Reading a Binder Interface, One Mutant at a Time

The target is a response regulator from Pseudomonadota, the kind of protein that bacteria switch by phosphorylation. The binder is an 80-residue minibinder.

Target sequence: MRSPAARRALALSRRNARSRRGLPHDPPTGADRQPPAVPKRVLIVEDNEPSRRLLHDLLEAHGYEVLQARDGITSVQLARQHLPDLILMDLQLPDISGLDATRRLKRGRRTRAIPVVAVTAFAMAGDEQRSLASGCDAYVAKPIRVQEFLRLVREFVSAPRRPDTVPELA

Starting binder: MTSEEIKEYFSSLIYFIERTDSMNKLFEILKDLQEMLVKYYREWMKLGGKSDYIALVLKLINKAGDAARERIRELEEAEQ

In silico complex, binder last:
Amino acid sequence: MRSPAARRALALSRRNARSRRGLPHDPPTGADRQPPAVPKRVLIVEDNEPSRRLLHDLLEAHGYEVLQARDGITSVQLARQHLPDLILMDLQLPDISGLDATRRLKRGRRTRAIPVVAVTAFAMAGDEQRSLASGCDAYVAKPIRVQEFLRLVREFVSAPRRPDTVPELA
Amino acid sequence: MTSEEIKEYFSSLIYFIERTDSMNKLFEILKDLQEMLVKYYREWMKLGGKSDYIALVLKLINKAGDAARERIRELEEAEQ
């Protein structure tokens, strides 16, 4: 109960996100094993320029390399090209929905393992369910709570990526 | 705005949030809150996190956001 459950509860989602396929092995001290030789890379997908800039500045100040996309099609192109360690996907985008972009990413062999966190002003129960069904690994409602948001990002970029396999009942 | 004025502003906003039946207005409010968060958080970072006034505004933004999301859930349930 001490840290992982509290951290997850602070992520606003409260979902047992199964960390993109459940999460049977997500130790809170992921930094103790293999520090990266290069900074972790986060792709921000957001069409609102001031919001995109805040997210960029926050993540850059915390040591992440940041890529930006302003629409869904560009986000898929950049994810394929750069293979970021995390994608922050606004669900309302001007060309295709963030859910459609996520589905495209999760069908791709090279991109399906990349965690996708949905970030959106829409907070209806159907939005959360559709986000999970599209393959999003977590859901964050706007307005973001910055410290909880940063903890969530760290958790996803620190966790080992799961193999691209079907979850199994033991 | 003074601390009291900003508290009064957010109290009035939350009062409206809790009583509106308009999903569209709630989504507009959430969008406005995010824009307000962006503005105040960037200023707070410039000040090294040392403004009690901005910290208050950020807390009130979070409170109004919670209220708006809760109201959306209530309206969703009423449709069932």

The starting design sits on the target mainly through its helix 2, with helix 3 alongside. At one end of helix 2, Phe27, Leu30 and Leu33 lie against the target's loops around Phe122 and Pro143. Further along, Val38, Tyr41 and Met45 cover a greasy helix containing the target's Leu54 and Leu58. On helix 3, Asp66 forms a salt bridge with the target's Arg145, and the Glu76 side chain hydrogen-bonds to the backbone of Ala125.

Nothing here was measured in a lab: the structures are computed, and each effect is called from a prediction model's own rating of the interface. Each mutant is built on the template, the best design so far.

Problem: On helix 2, the mutant carries M23W and M45F. Can aromatic rings stand in for two methionines?

Solution: Computed binding goes down sharply, and the template stays. In the template, Met45 packs against the target's Leu58, while Met23 only grazes Met124. The mutant has no reliable predicted pose, so its new contacts can't be read. Perhaps the bulkier, stiffer rings fit poorly, but the pair doesn't show which one matters.

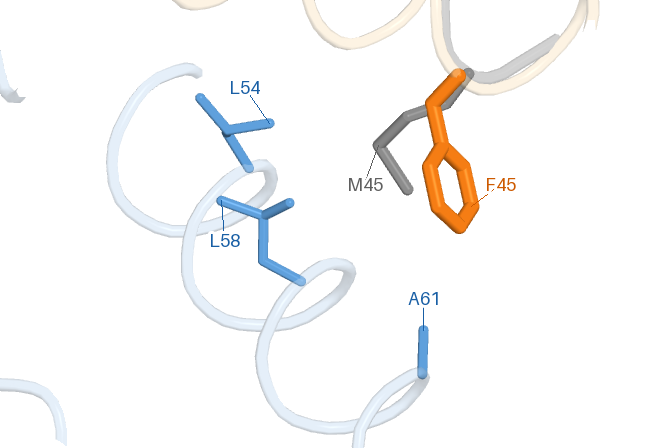
M45F beside the target's Leu54, Leu58 and Ala61, with the mutant laid onto the earlier pose; the old side chain is gray, the new one orange and the target blue. Dashes in these pictures mark polar contacts in a single prediction; the text counts only contacts that most of the models share.

Problem: F27A and L33F, also on helix 2, shrink one side chain and enlarge another. What does the trade do?

Solution: The mutant ranks worse, so the template is kept. Phe27 covers the target's Phe122 and Met124, whereas Ala27 reaches only Ala123. Phe33 still rests on Pro143, as Leu33 does, and the whole binder shifts. The likely weakness is the lost bulk at 27, though L33F isn't cleared.

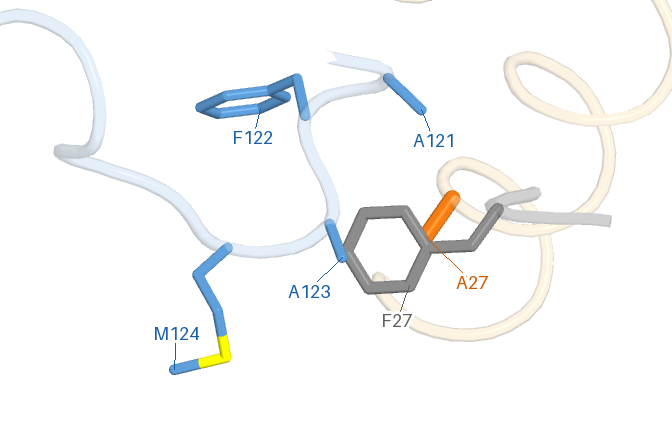
F27A near the target's Ala121, Phe122, Ala123 and Met124.

Problem: Three modest substitutions on helix 2 come together: Q34N, V38L and Y41F. Are they as mild as they look?

Solution: This mutant ranks far worse, with no trustworthy pose, and the template is unchanged. Gln34 packs on the target's Lys142 and Pro143, and its side chain hydrogen-bonds to the backbone of Ile144. Val38 touches Pro50, Ser51 and Leu54; Tyr41 covers Leu54, Leu58 and Val146. Asparagine is shorter than glutamine and may not reach Ile144, but three changes at once leave the cause open.

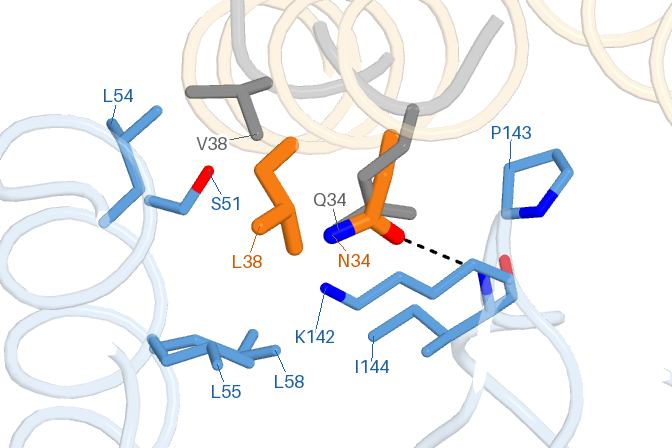
Q34N and V38L near the target's Ser51, Leu54, Leu55, Leu58, Lys142, Pro143 and Ile144.

Problem: S12N falls on helix 1 and N62Q on helix 3. Does either polar swap matter?

Solution: Computed binding goes up, and both substitutions enter the template. Residue 12 has no steady target contact before or after. Asn62 packs on the target's Arg145; Gln62 keeps that contact and adds a side-chain hydrogen bond to the backbone of Ile144. The longer side chain probably supplies the reach, which makes N62Q the likelier source of the gain, though it isn't tested alone.

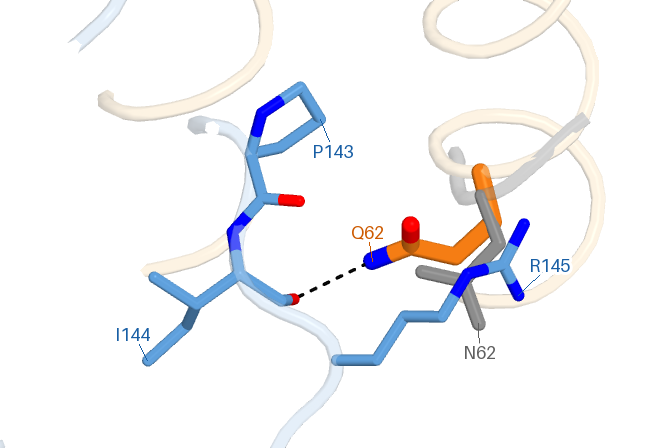
N62Q near the target's Pro143, Ile144 and Arg145.

Problem: Helix 2 now takes Q34D, Y41E and R42L. How does it respond to two new acids and one lost positive charge?

Solution: The mutant ranks far worse, and again no pose can be trusted; the template stands. Tyr41 had packed on the target's Leu54, Leu58 and Val146, a greasy setting where a charged glutamate is probably unwelcome. Gln34 had its bond to the Ile144 backbone. Arg42 had packed on Arg53 and Leu54, with its charge close to Arg53's like charge. The effect of R42L can't be separated here.

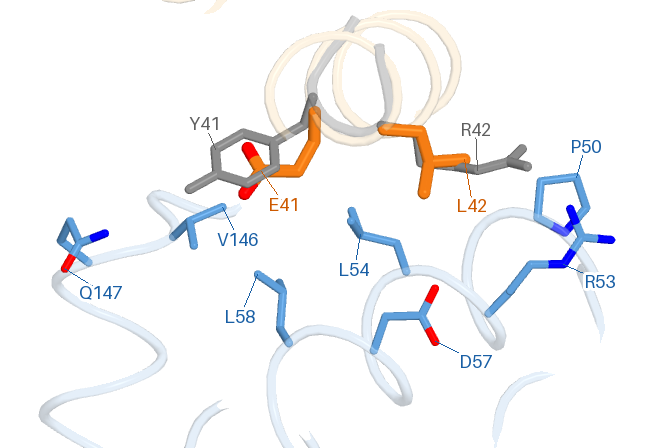
Y41E and R42L near the target's Pro50, Arg53, Leu54, Asp57, Leu58, Val146 and Gln147, with the mutant laid onto the earlier pose.

Problem: L30A and L37I on helix 2 join E76D on helix 3. Can the interface absorb slight trimming?

Solution: Computed binding drops a long way, and the template remains. Leu30 packs on the target's Ala121, but Ala30 only skims Lys142 and Pro143. Residue 37 trades Pro143 and Ile144 for Val146. Asp76 keeps the contacts of Glu76. The binder shifts, and although Arg42 gains a salt bridge with Asp57, Met45 loses Leu58. Less greasy bulk at 30 may contribute, but the three aren't separated.

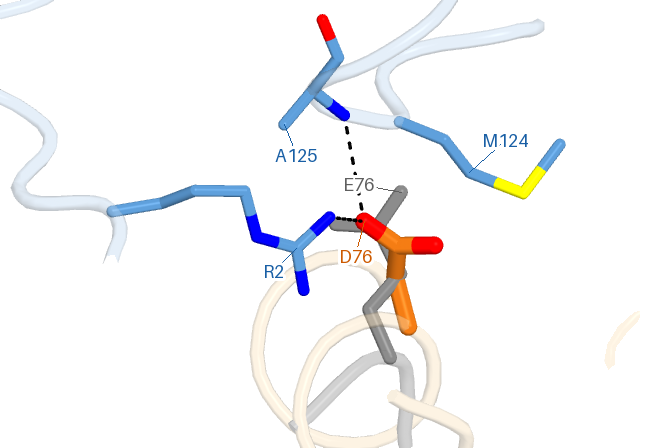
E76D near the target's Arg2, Met124 and Ala125, with the old binder laid onto the new pose.

Problem: V38F on helix 2 and Q62W on helix 3 both bring in large rings. Is there room?

Solution: The mutant ranks far worse and yields no dependable pose, so neither is carried forward. Val38 had packed on the target's Pro50, Ser51 and Leu54; Gln62 had touched Arg145 and hydrogen-bonded to the Ile144 backbone. Excess size is a reasonable suspicion, at one position or both.

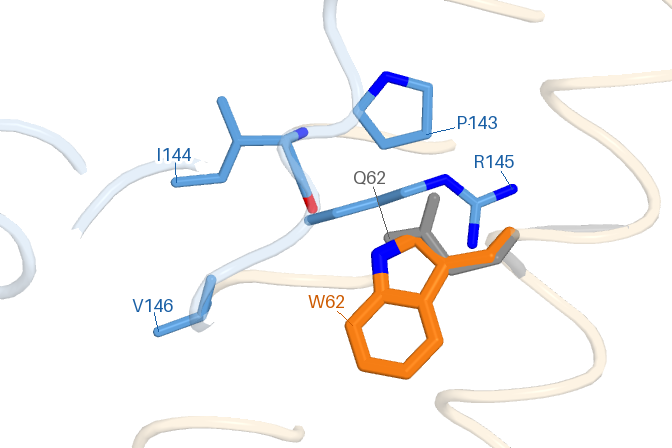
Q62W near the target's Pro143, Ile144, Arg145 and Val146, with the mutant laid onto the earlier pose.

Problem: K25E and K39A remove two lysines from helix 2. Does it matter, when neither lysine steadily touches the target?

Solution: It does: the mutant ranks better and becomes the template, with both substitutions. Neither new residue makes a steady contact either. The binder shifts a little and Ile72 now packs on the target's Ala123, but the contacts don't really explain the gain.

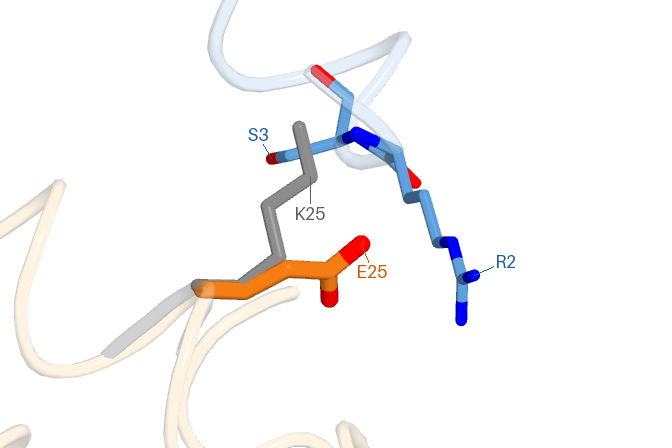
K25E near the target's Arg2 and Ser3, with the old binder laid onto the new pose.

Problem: M23I on helix 2 is paired with R69H on helix 3. What happens when a positive charge near the target's Arg145 is replaced?

Solution: Computed binding holds about level, and the template is retained. Ile23 packs on the target's Met124, which Met23 only brushed. Arg69 packs on Ala123 and Ala141 and hydrogen-bonds to the Lys142 backbone; His69 keeps only that bond. Ile72 also loses Ala123. Easing the like-charge crowding may offset the lost packing.

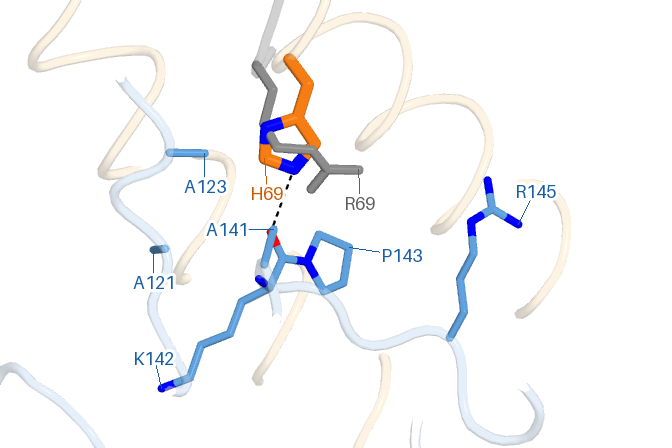
R69H near the target's Ala121, Ala123, Ala141, Lys142, Pro143 and Arg145.

Problem: E35I, V38L and R42L make one stretch of helix 2 greasier. Does this face of the target accept it?

Solution: The mutant ranks far better, and all three substitutions join the template. Glu35 barely met the target's Asn48, while Ile35 packs on Leu10, Pro50 and Ser51. Leu38 sits on Leu54 and Leu55. Arg42 faced the like charge of Arg53; Leu42 packs on Leu54, Asp57 and Leu58. Replacing charge with greasy surface probably suits this patch, though the shares of the three are unknown. V38L and R42L each appeared in a failed mutant earlier, so the company they keep matters.

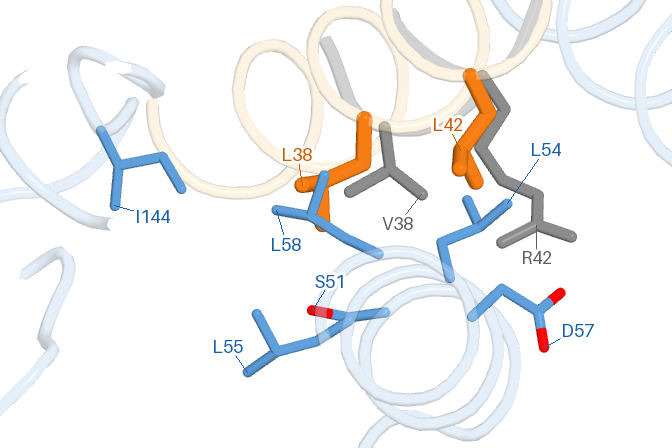
R42L and V38L near the target's Ser51, Leu54, Leu55, Asp57, Leu58 and Ile144, with the old binder laid onto the new pose.

Problem: Y41W on helix 2 meets Q62E on helix 3. Can a larger ring and a new charge do the same jobs?

Solution: The mutant ranks worse, leaving the template as it was. Tyr41 now packs on the target's Leu58 and Val146 and hydrogen-bonds to Gln147; Trp41 packs on Val146 and Gln147 but loses Leu58 and that bond. Glu62 gives up the Ile144 backbone for a salt bridge with Arg145. The new charge pairing apparently doesn't repay the lost hydrogen bonds.

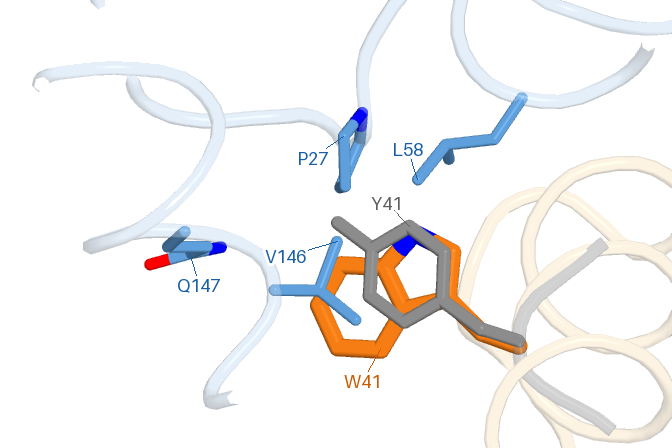
Y41W near the target's Pro27, Leu58, Val146 and Gln147.

Problem: Y41F and Q62L strip polar groups from the same two positions. Is packing alone enough?

Solution: Computed binding goes down, and the template holds. Phe41 still packs on the target's Leu58 and Val146, and Leu62 on Arg145, but the hydrogen bonds to Gln147 and the Ile144 backbone are gone. Lys31 also loses its bond to Gln92. The missing polar partners are the likely reason, with the two positions unseparated.

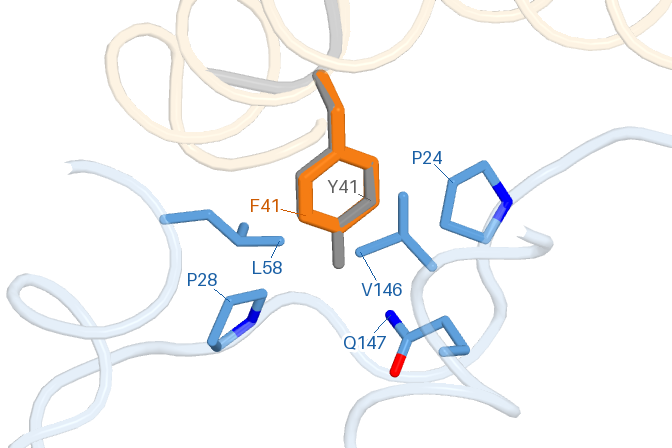
Y41F near the target's Pro24, Pro28, Leu58, Val146 and Gln147, with the old binder laid onto the new pose.

Problem: Y9T on helix 1 and D32E on helix 2 alter the edge facing the target's first residues. Is that edge sensitive?

Solution: The mutant ranks about the same, and the template is kept. Tyr9 gives up a hydrogen bond to the target's Ser3 and packing on Ala5; Thr9 packs on Ala9 instead. Glu32 gains a salt bridge with Arg14, but Ile35 loses Leu10 and Met36 loses Ala5 and Ala6. Gains and losses seem to cancel.

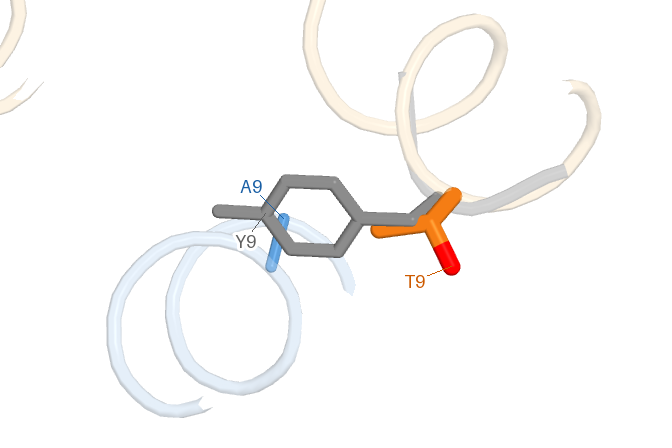
Y9T near the target's Ala9, with the old binder laid onto the new pose.

Problem: L37W, Y40H and E43Q all fall on helix 2. Does its middle tolerate them?

Solution: Computed binding falls steeply, no pose is reliable, and the template stays. Leu37 packs on the target's Pro143, Ile144 and Val146, Glu43 hydrogen-bonds to Asn16, and Tyr40 hardly meets Ala9. Tryptophan may be too big for the place of Leu37, but the trio can't be untangled.

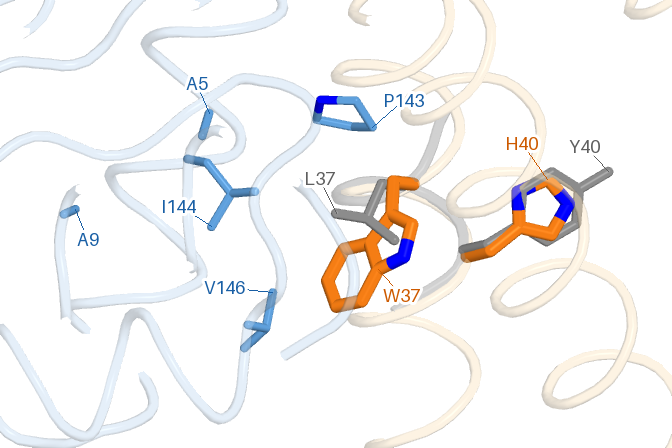
L37W and Y40H near the target's Ala5, Ala9, Pro143, Ile144 and Val146.

Problem: M23K and I35K on helix 2 come with S51D in a binder loop. How do added charges fare?

Solution: The mutant ranks worse and isn't carried forward. Ile35 packs on the target's Leu10, Pro50 and Ser51; Lys35 keeps only Ser51. Residue 23 grazes Met124 either way, and the binder's residue 51 makes no steady contact. A charge at 35 probably suits the greasy patch poorly.

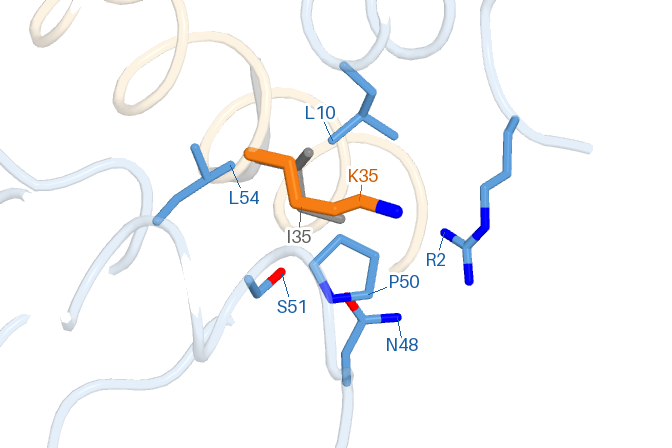
I35K near the target's Arg2, Leu10, Asn48, Pro50, Ser51 and Leu54.

The best design overall is the mutant that brought in E35I, V38L and R42L. It also carries S12N, N62Q, K25E and K39A, and it ranks far better than the starting design.

Final binder: MTSEEIKEYFSNLIYFIERTDSMNELFEILKDLQIMLLAYYLEWMKLGGKSDYIALVLKLIQKAGDAARERIRELEEAEQ

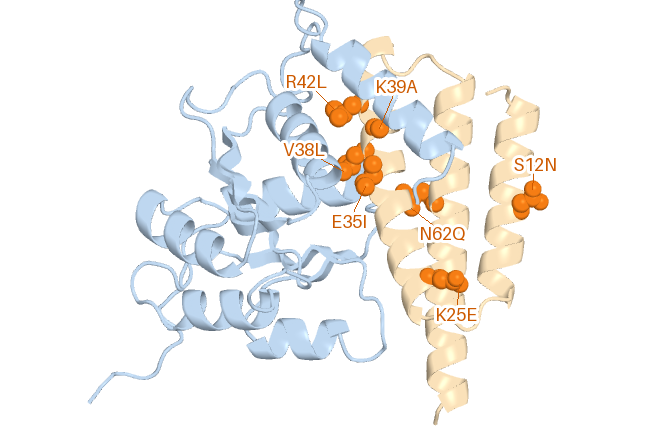
The whole final complex, with the target pale blue, the binder pale orange and the side chains that differ from the start shown as orange spheres.

What does this target want from a binder? The predictions favor a greasy helix 2. Positions 35, 38 and 42 do best as Ile, Leu and Leu against the target's Leu10, Pro50 and Leu54 to Leu58, and lysine at 35 looks unwise. Phe27, Leu30 and Leu37 are best left as they are, since every mutant that changes one ranks worse, though always with other changes alongside.

Some positions need polarity too. Tyr41 both packs and hydrogen-bonds, and Phe, Trp and Glu all appear only in losing mutants. Gln34 and Gln62 suit the exposed backbone of the target's Ile144; shorter or acidic replacements at 34, and Trp, Glu or Leu at 62, come with losses. Asp66 and Glu76 offer useful partners for Arg145 and the Ala125 backbone, although Asp66 is never varied.

Positions 9, 23, 32 and 69 look more forgiving, at least in the pairs that held level. The things to avoid are charge facing the greasy helix, oversized rings in the middle of helix 2, and trading a backbone hydrogen bond for bulk. Most substitutions were tried in company, so these remain predicted preferences, not proven rules.